A minibinder against a C2 domain-containing protein

The starting design was an 83-residue minibinder modelled against a C2 domain-containing protein from Putridiphycobacter roseus. All structures and changes in binding were computed, not measured.

Target sequence: MFTACQKKGCQTIYAINYSPSAEKQDGSCIYYTKGNISKIELSNFPKMDLNNEPWDADSPADIFIRYTDSMDVVKYQTAELVDVNDVVSWIFPLPIGFNKNEGVVYFKVYEADDFTVESMGIIPLDFDAYMHEANNELNKYPDSIMVSQDEIELKIFVDWTV

Starting binder: DPEARLYELAREALEIVEAGGPDAVDAARDYLSERVPEYEVRVRDFSRRPYRFDGVQIAVAGDDIVVSDGYISFDFIPKSLLQ

In silico complex, binder last:
């Protein structure tokens, strides 16, 4: 009587090579520990300032984003878009890198004038939340992350890497 | 893919700006306008602003496309939207 060979593989559901047919864990699990932001979409933002007036008296707002670490150190800043009326996006041919365990980061949205900037709002994001097994549903390593606070809505496109 | 095409052309135009001279910005705009006649090309000079980033970015608002190195921006506005 021959004993059937057990299928070996990665049984850890949040590993990138998770094998649902594996019957025995073999130490082959691979995990993403880094991410690269390739694109940011701004799908909503405040159309008026805190005084209920247009951000720019002559035109729609000029908008950019600052990306900071948890210590408020600027890691990156986007180009300014002029006269923004609709969904806007920034594409990064040189992606913005981050590592697991870097803590909460901030996406700070600004309106720009020639010599001044005004904050439209700040969105905190913890990328580690997407590198763990969710309770009943796995939301690991998504291609994009939707975050919103107040009137600001962002979609962060991520290429995950080992 | 208009973003990728405009990105590559704008990188070439940024080299014209870097080469310098009093007419370099106008020459860069003309270089682009000749190659993408379907767009109105506008140039913004951000050299006075302290906003910095590494490399060249693409930004998109509707059909408008911006390519910038943080000091100079080329705005590509479809001529069909200017009527």
């Amino acid at each position: 009587m021959f004993t059937a060979c057990q299928k070996k593989g990665c049984q850890t559901i949040y590993a990138i090579n998770y094998s649902p047919s594996a019957e025995k864990q073999d130490g082959s699990c691979i995990y993403y520990t880094k991410g690269n932001i390739s694109k940011i979409e701004l799908s909503n933002f405040p159309k008026m300032d805190l005084n209920n007036e247009p951000w720019d008296a002559d035109s729609p707002a000029d908008i950019f984003i600052r990306y900071t670490d948890s210590m408020d150190v600027v890691k990156y800043q986007t180009a300014e878009l002029v006269d923004v009326n609709d969904v806007v996006s920034w594409i990064f041919p040189l992606p913005i890198g981050f590592n697991k365990n870097e803590g909460v980061v901030y996406f700070k949205v600004y309106e720009a004038d020639d010599f001044t900037v005004e904050s439209m709002g700040i969105i905190p994001l913890d990328f580690d939340a997407y590198m763990h097994e969710a309770n009943n549903e796995l939301n690991k390593y998504p291609d994009s992350i939707m975050v919103s606070q107040d009137e600001i809505e962002l979609k962060i496109f991520v290429d995950w890497t080992v | 893919d208009p973003e990728a095409r405009l990105y590559e052309l704008a990188r070439e135009a940024l080299e014209i700006v870097e080469a310098g001279g009093p007419d370099a910005v106008d020459a860069a705009r003309d270089y682009l306008s000749e190659r993408v006649p379907e767009y109105e090309v506008r140039v913004r000079d951000f050299s006075r602003r302290p906003y910095r980033f590494d490399g060249v970015q693409i930004a998109v608002a509707g059909d408008d496309i911006v390519v910038s190195d943080g000091y100079i921006s080329f705005d590509f506005i479809p001529k069909s939207l200017l009527q």

The binder's second strand lay alongside a target strand, its Ile58 and Val60 making backbone hydrogen bonds with target Ile91 and Ser89. The preceding loop, which included Arg44, Arg49, Tyr51 and Phe53, spread over the target between Tyr76 and Val82 and reached its Asp113.

The first round tried E3I/R44G/F53T. Binder Glu3, in the first helix, had grazed target Ile91; Arg44 had met target Glu80 and Val82, and Phe53 target Tyr76, Gln77 and Ala79. In this variant, predicted recognition of the target was essentially intact, and the starting design was kept. Ile3 and Gly44 made no lasting contact, while Thr53 hydrogen-bonded to target Tyr76 and binder Arg48 reached target Asp114, perhaps offsetting the losses.

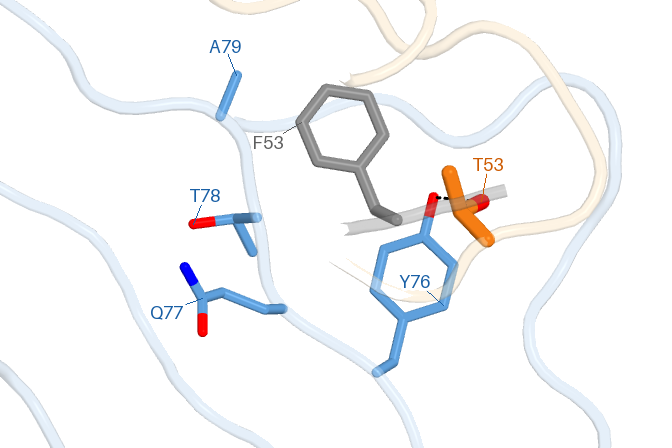
F53T beside target Tyr76, Gln77 and Ala79, with the old side chain gray, the new one orange and target residues blue. Here and below, any dashes link polar atoms that lie close in one sampled model; a bond that most other predictions lack is treated as absent in the text.

In round two came R44Y/Q57V/V66I. Arg44 had bonded to the backbone of target Glu80, Gln57 to target Tyr76 and nearby backbone, and third-strand Val66 had rested on target Leu81. With these mutations included, the binder was expected to underperform the starting design. No reliable pose emerged. Valine could not supply glutamine's side-chain hydrogen bonds, one possible cause.

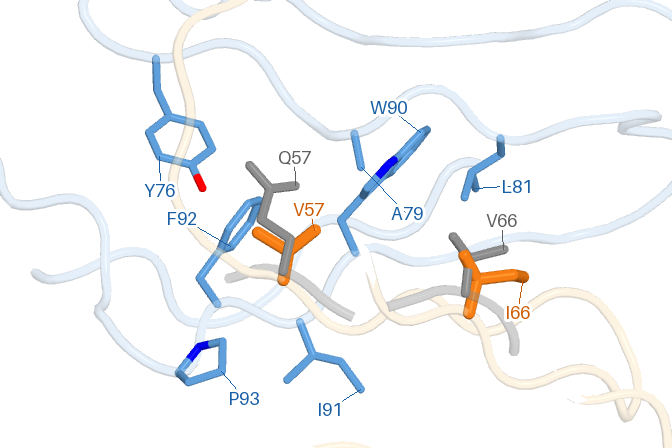
Q57V and V66I near target Tyr76, Ala79, Leu81 and Phe92.

Round three altered the second strand with I58M/A59V/A61Q. Ile58 had lain against target Ile91 and Pro93, Ala59 against target Leu81 and Trp90, and Ala61 loosely near target Val88. What the mutations did, in the prediction, was reduce binding sharply. The binder's placement was uncertain, but extra bulk may have crowded the paired strands.

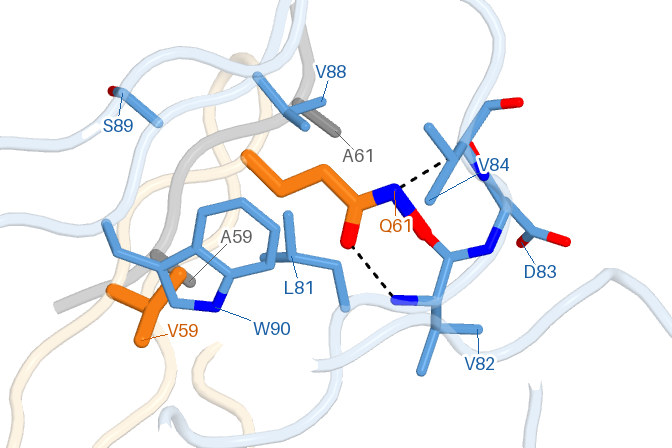
A59V and A61Q among target Leu81, Val88 and Trp90.

Round four introduced R44A/V60P/S68N. Arg44 had touched target Glu80 and Val82, Val60 had paired with target Ser89, and third-strand Ser68 had brushed target Ala79. The modelled bond with the target was far weaker than in the starting design. There was no dependable pose, but proline lacks an amide hydrogen and probably disturbed the strand pairing.

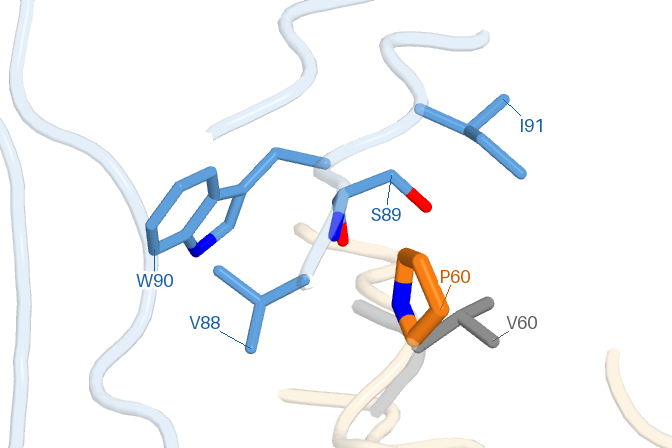
V60P beside target Val88 through Ile91, with the variant laid onto the earlier design's pose.

The fifth round brought G55S/A61K. Gly55, in the binder's loop, had scarcely reached target Leu94, as Ala61 had target Leu81, Val87 and Val88. This pair was predicted to improve binding greatly, and it gave the best design so far. Ser55 settled against target Leu94, while Lys61 lay on target Val88 and hydrogen-bonded to the backbone of Val82 and Asp83. Lysine's long stem and terminal amine plausibly suited a nonpolar patch bordered by carbonyls, though neither mutation was tested alone.

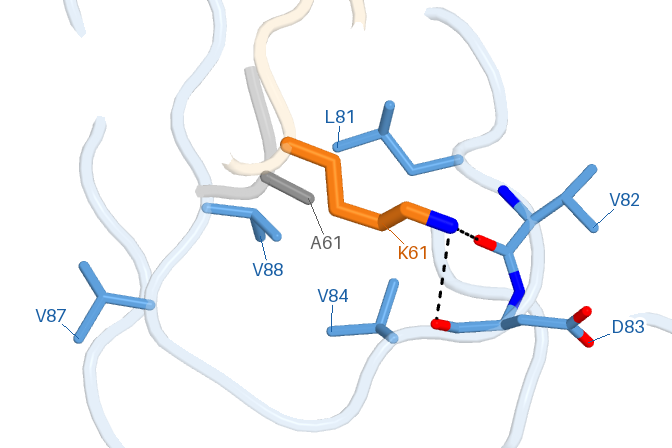
A61K with target Val82, Asp83 and Val88.

Round six added I58V/V66Q to that design, where Ile58 had touched target Ile91 and Pro93, and Val66 target Leu81. With these mutations, the computed complex was much less stable. Val58 retained the old contacts and Gln66 added a bond to the backbone of target Glu80, but binder Arg44 lost its hydrogen bond and salt bridge to that glutamate. This rearrangement or valine's smaller size may have mattered; the contacts gave no clear answer.

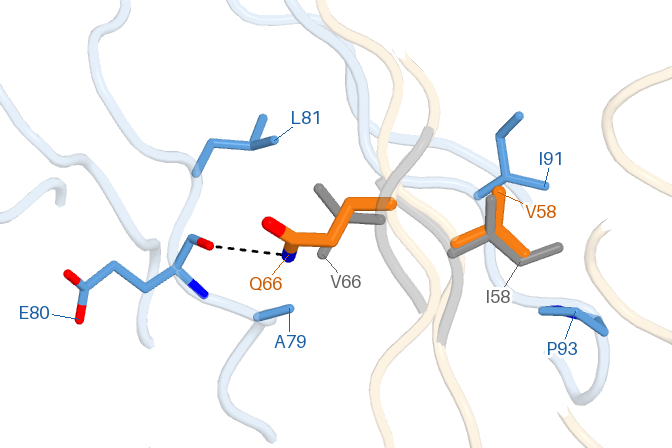
I58V and V66Q with target Glu80, Leu81, Ile91 and Pro93.

Round seven tested Y51D/D75P. Tyr51 had leaned on target Val74 and Gln77, while fourth-strand Asp75 had skimmed target Val82. In this variant, predicted recognition was far poorer than in the best design so far. Asp51 formed a salt bridge with target Arg66, and Pro75 had no steady partner. The new charge pair apparently could not make up for the lost ring and shifted loop contacts.

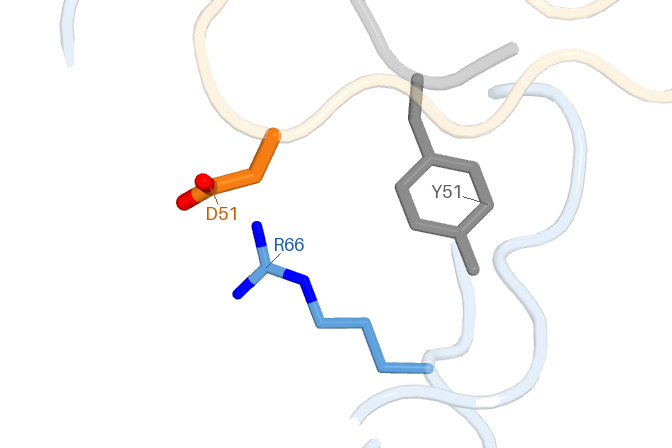
Y51D and target Arg66, with the old binder laid onto the new pose.

In round eight the mutations were R44K/V56T/V60Y. Arg44 had engaged target Glu80 and Val82, Val56 had grazed target Pro93, and Val60 had paired with target Ser89. Carrying this set, the binder was expected to fall short of the best design so far. Tyr60 kept the pairing and reached target Ile91, but binder Ile58 lost its packing there, suggesting competition for that surface. Lys44 retained only target Val82, and Thr56 made no stable contact.

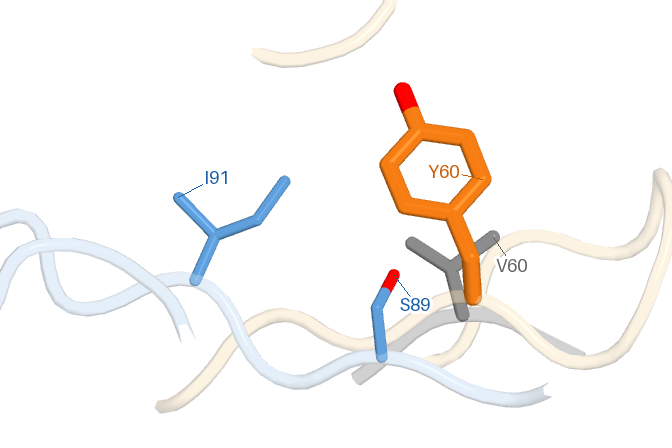
V60Y alongside target Ser89 and Ile91.

Round nine combined Q57D/V66Q/D75P. Gln57 had sat against target Tyr76, Thr78 and Phe92, bonding to the backbone of Gln77 and Ala79; Val66 had touched target Leu81, and Asp75 had just reached target Val82. What the combination did was boost predicted binding, and it was carried forward. Asp57 hydrogen-bonded to target Tyr76 and the Ala79 backbone, Gln66 bonded to the target's Glu80 backbone, and Pro75 stayed clear. In the loop, binder Arg49 gained a salt bridge with target Asp114, and Tyr51 now lay against target Phe64, Ala112 and Val117. Since V66Q and D75P had each appeared in a losing variant, Q57D was a plausible contributor, though it was never isolated.

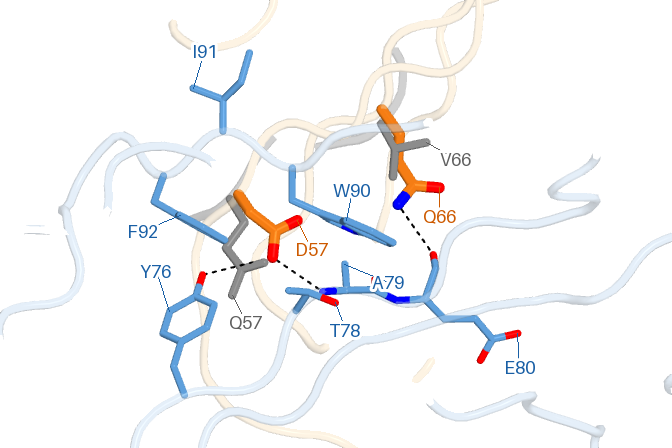
Q57D and V66Q with target Tyr76, Ala79, Glu80 and Phe92.

Round ten applied R49D/I58V to the new design. Arg49 had formed salt bridges with target Glu80 and Asp114, and Ile58 had paired with target Ile91 and rested on Pro93. The modelled bond with the target was far weaker than in the best design so far. No trustworthy pose was found. An aspartate facing acidic residues would probably be repelled, and the shorter valine may have added to the cost.

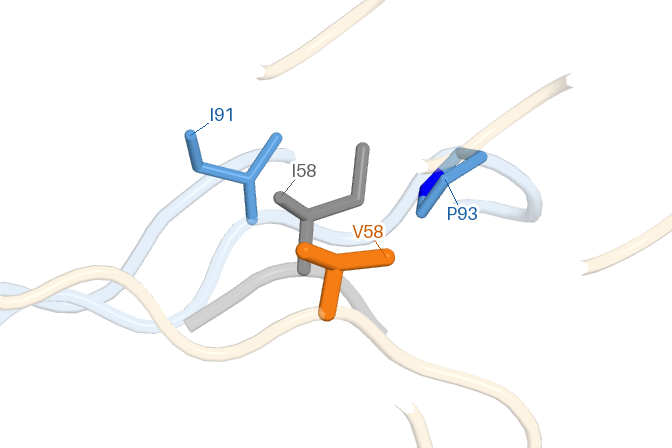
I58V next to target Ile91 and Pro93.

Round eleven made the changes Y7L/Y51D/F53L. Tyr7, in the first helix, had touched target Pro93, and Phe53 target Val74, Tyr76 and Gln77. Tyr51, besides its packing, had hydrogen-bonded to target Gln77, Glu80 and Asp113. This set was predicted to worsen binding severely. The pose was unresolved, but removing the aromatic rings probably cost much of the packing surface.

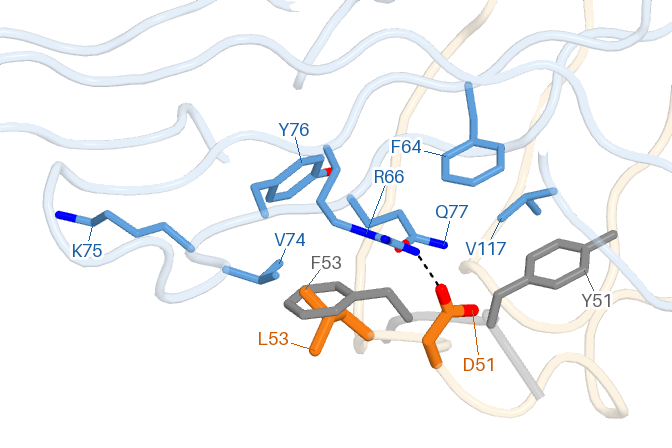
Y51D and F53L near target Phe64, Val74, Tyr76 and Val117.

Round twelve tried Y51D/S68T. Tyr51 had covered target Phe64, Ala112 and Val117, whereas Ser68 had only brushed target Ala79. Once the binder acquired this pair, the computed complex was far less stable, and no convincing pose remained. Replacing a well-packed ring with a short acid close to target Glu80 seemed the likelier cause.

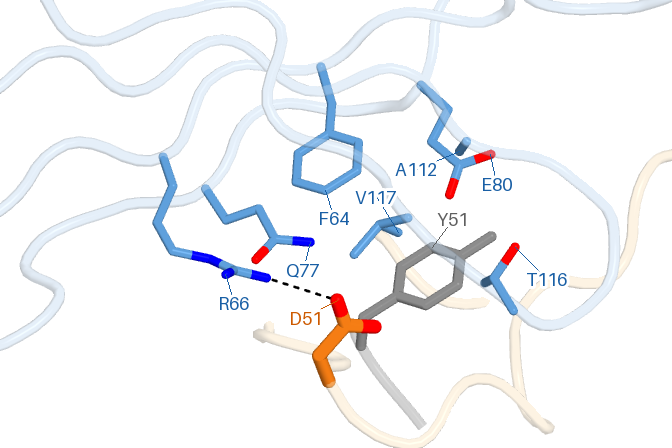
Y51D among target Phe64, Glu80, Ala112 and Val117.

Round thirteen used R44K/Y51D/F53L. Arg44 by then touched only target Val82, while Tyr51 and Phe53 lay on the target around Phe64 and Tyr76, respectively. In this variant, predicted recognition was poorer than in the best design so far. Lys44 gained a salt bridge with target Glu80 and Leu53 kept target Val74 and Gln77, but Asp51 held nothing steadily, again suggesting that the tyrosine mattered.

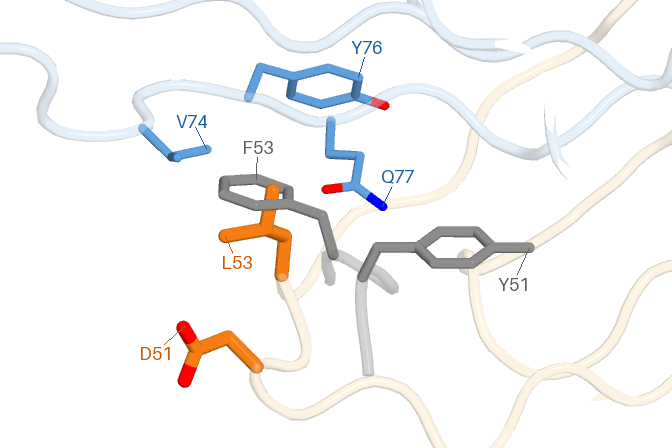
Y51D and F53L by target Val74, Tyr76 and Gln77, with the old binder laid onto the new pose.

Round fourteen introduced Y7L/G21D/I58V. Tyr7 and Ile58 had both rested on target Pro93; Gly21, in a binder loop, had no regular contact. With these mutations included, the binder was expected to underperform the best design so far. Leu7 touched target Ile91 and Pro93, and Asp21 stayed free. Val58 kept its backbone pairing but lost target Pro93, so isoleucine's extra methyl group may have provided useful reach.

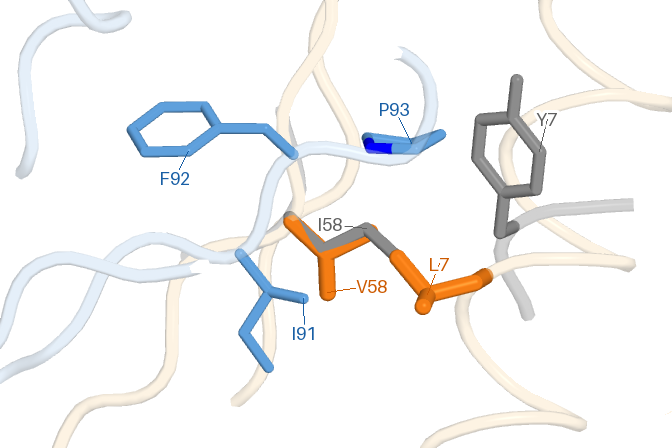
I58V and Y7L with target Ile91, Phe92 and Pro93.

In round fifteen came D57L/K61E. Asp57 had hydrogen-bonded to target Tyr76 and Ala79, and Lys61 to the target backbone at Val82 and Asp83. What the pair did was reduce predicted binding drastically. The binder could not be placed with confidence. Leucine's side chain cannot hydrogen-bond and glutamate cannot donate to carbonyls, so both polar attachments were probably lost.

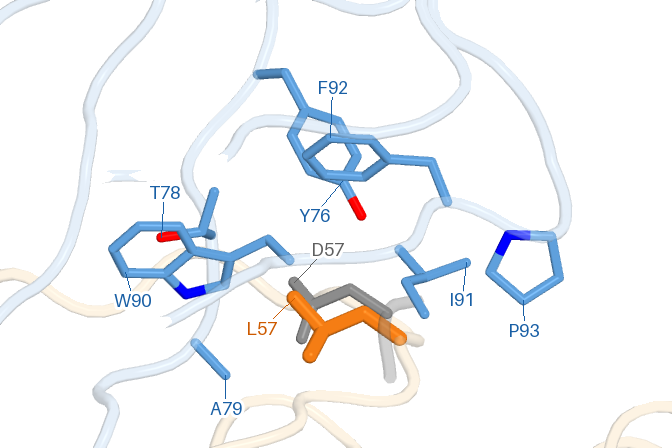
D57L near target Tyr76, Thr78, Ala79 and Phe92.

Round sixteen tested F46M/Y51A in the loop. Phe46 had leaned on target Glu80, and Tyr51 had bonded to that glutamate while covering target Phe64, Ala112 and Val117. The modelled bond with the target was much weaker than in the best design so far. Met46 preserved its contact, but Ala51 merely grazed target Gln77. This suggested that losing the tyrosine was costly even when no negative charge replaced it.

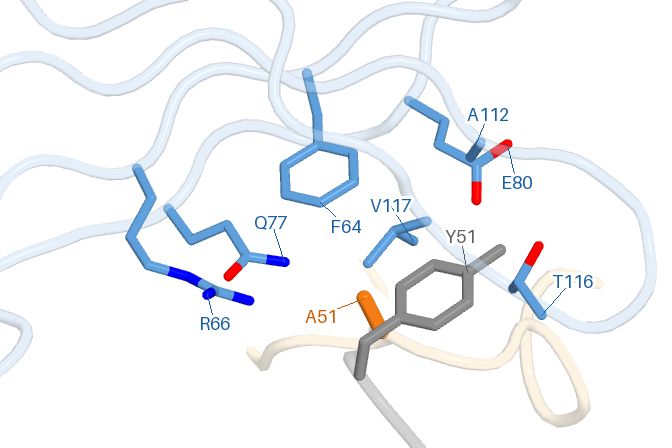
Y51A with target Phe64, Gln77, Glu80 and Val117.

Round seventeen brought F53Y/I58A/A59P. Phe53 had touched target Val74, Tyr76 and Gln77, Ile58 target Ile91 and Pro93, and Ala59 target Leu81 and Trp90. This set was predicted to worsen binding greatly. No firm pose was obtained; a truncated side chain and a proline within the pairing strand seemed likelier causes than the added hydroxyl.

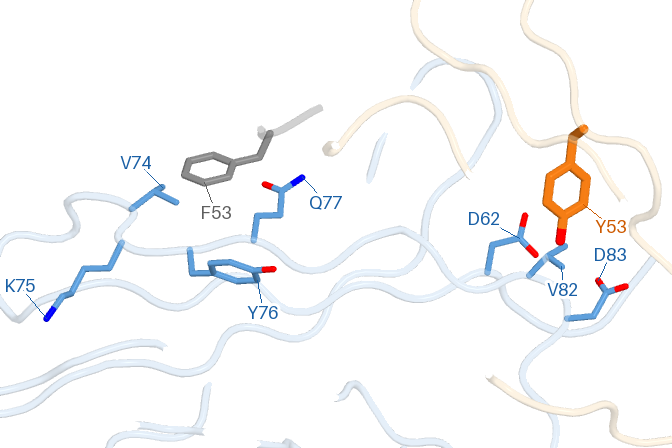
F53Y near target Val74 through Gln77, with the variant laid onto the earlier design's pose.

Round eighteen tried F46L/D57R. Phe46 had rested on target Glu80, and Asp57 had fitted among target Tyr76, Thr78, Ala79 and Phe92. With this pair, the computed complex was far less stable. Its geometry was uncertain, but arginine may have been too long for the site, and its side chain could not accept hydrogen bonds as aspartate's did.

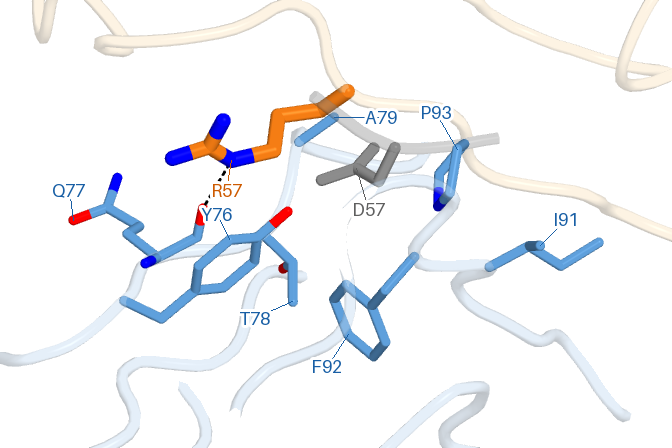
D57R among target Tyr76, Thr78, Ala79 and Phe92.

The best design overall came from round nine. It carried G55S/Q57D/A61K/V66Q/D75P, had a confidently modelled interface, and was predicted to bind far better than the starting design.

Final binder: DPEARLYELAREALEIVEAGGPDAVDAARDYLSERVPEYEVRVRDFSRRPYRFDSVDIAVKGDDIQVSDGYISFPFIPKSLLQ

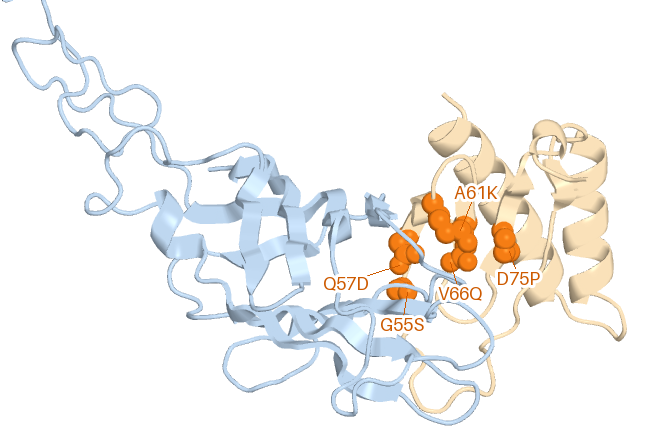
The whole final complex, with the target pale blue, the binder pale orange and side chains that differ from the start as orange spheres.

Taken together, the predictions favored a binder strand paired with target Ser89 and Ile91, with isoleucine at binder position 58 to reach target Pro93, a small alanine at 59 against target Leu81 and Trp90, and valine at 60. In the loop they favored Tyr51, whose ring covered target Phe64, Ala112 and Val117, and a positive Arg49 between target Glu80 and Asp114. The gains came with polar side chains that bonded to the target's backbone: Ser55, Asp57, Lys61 and, depending on its companions, Gln66. Binder positions 3, 44 and 53 tolerated change, at least in the starting design.

The predictions disfavored proline in the pairing strand, smaller side chains at binder positions 51 and 58, acids at 49, 51 or 61, and aliphatic residues or arginine at 57. Because every mutation arrived with others, each of these preferences remained an inference from combinations.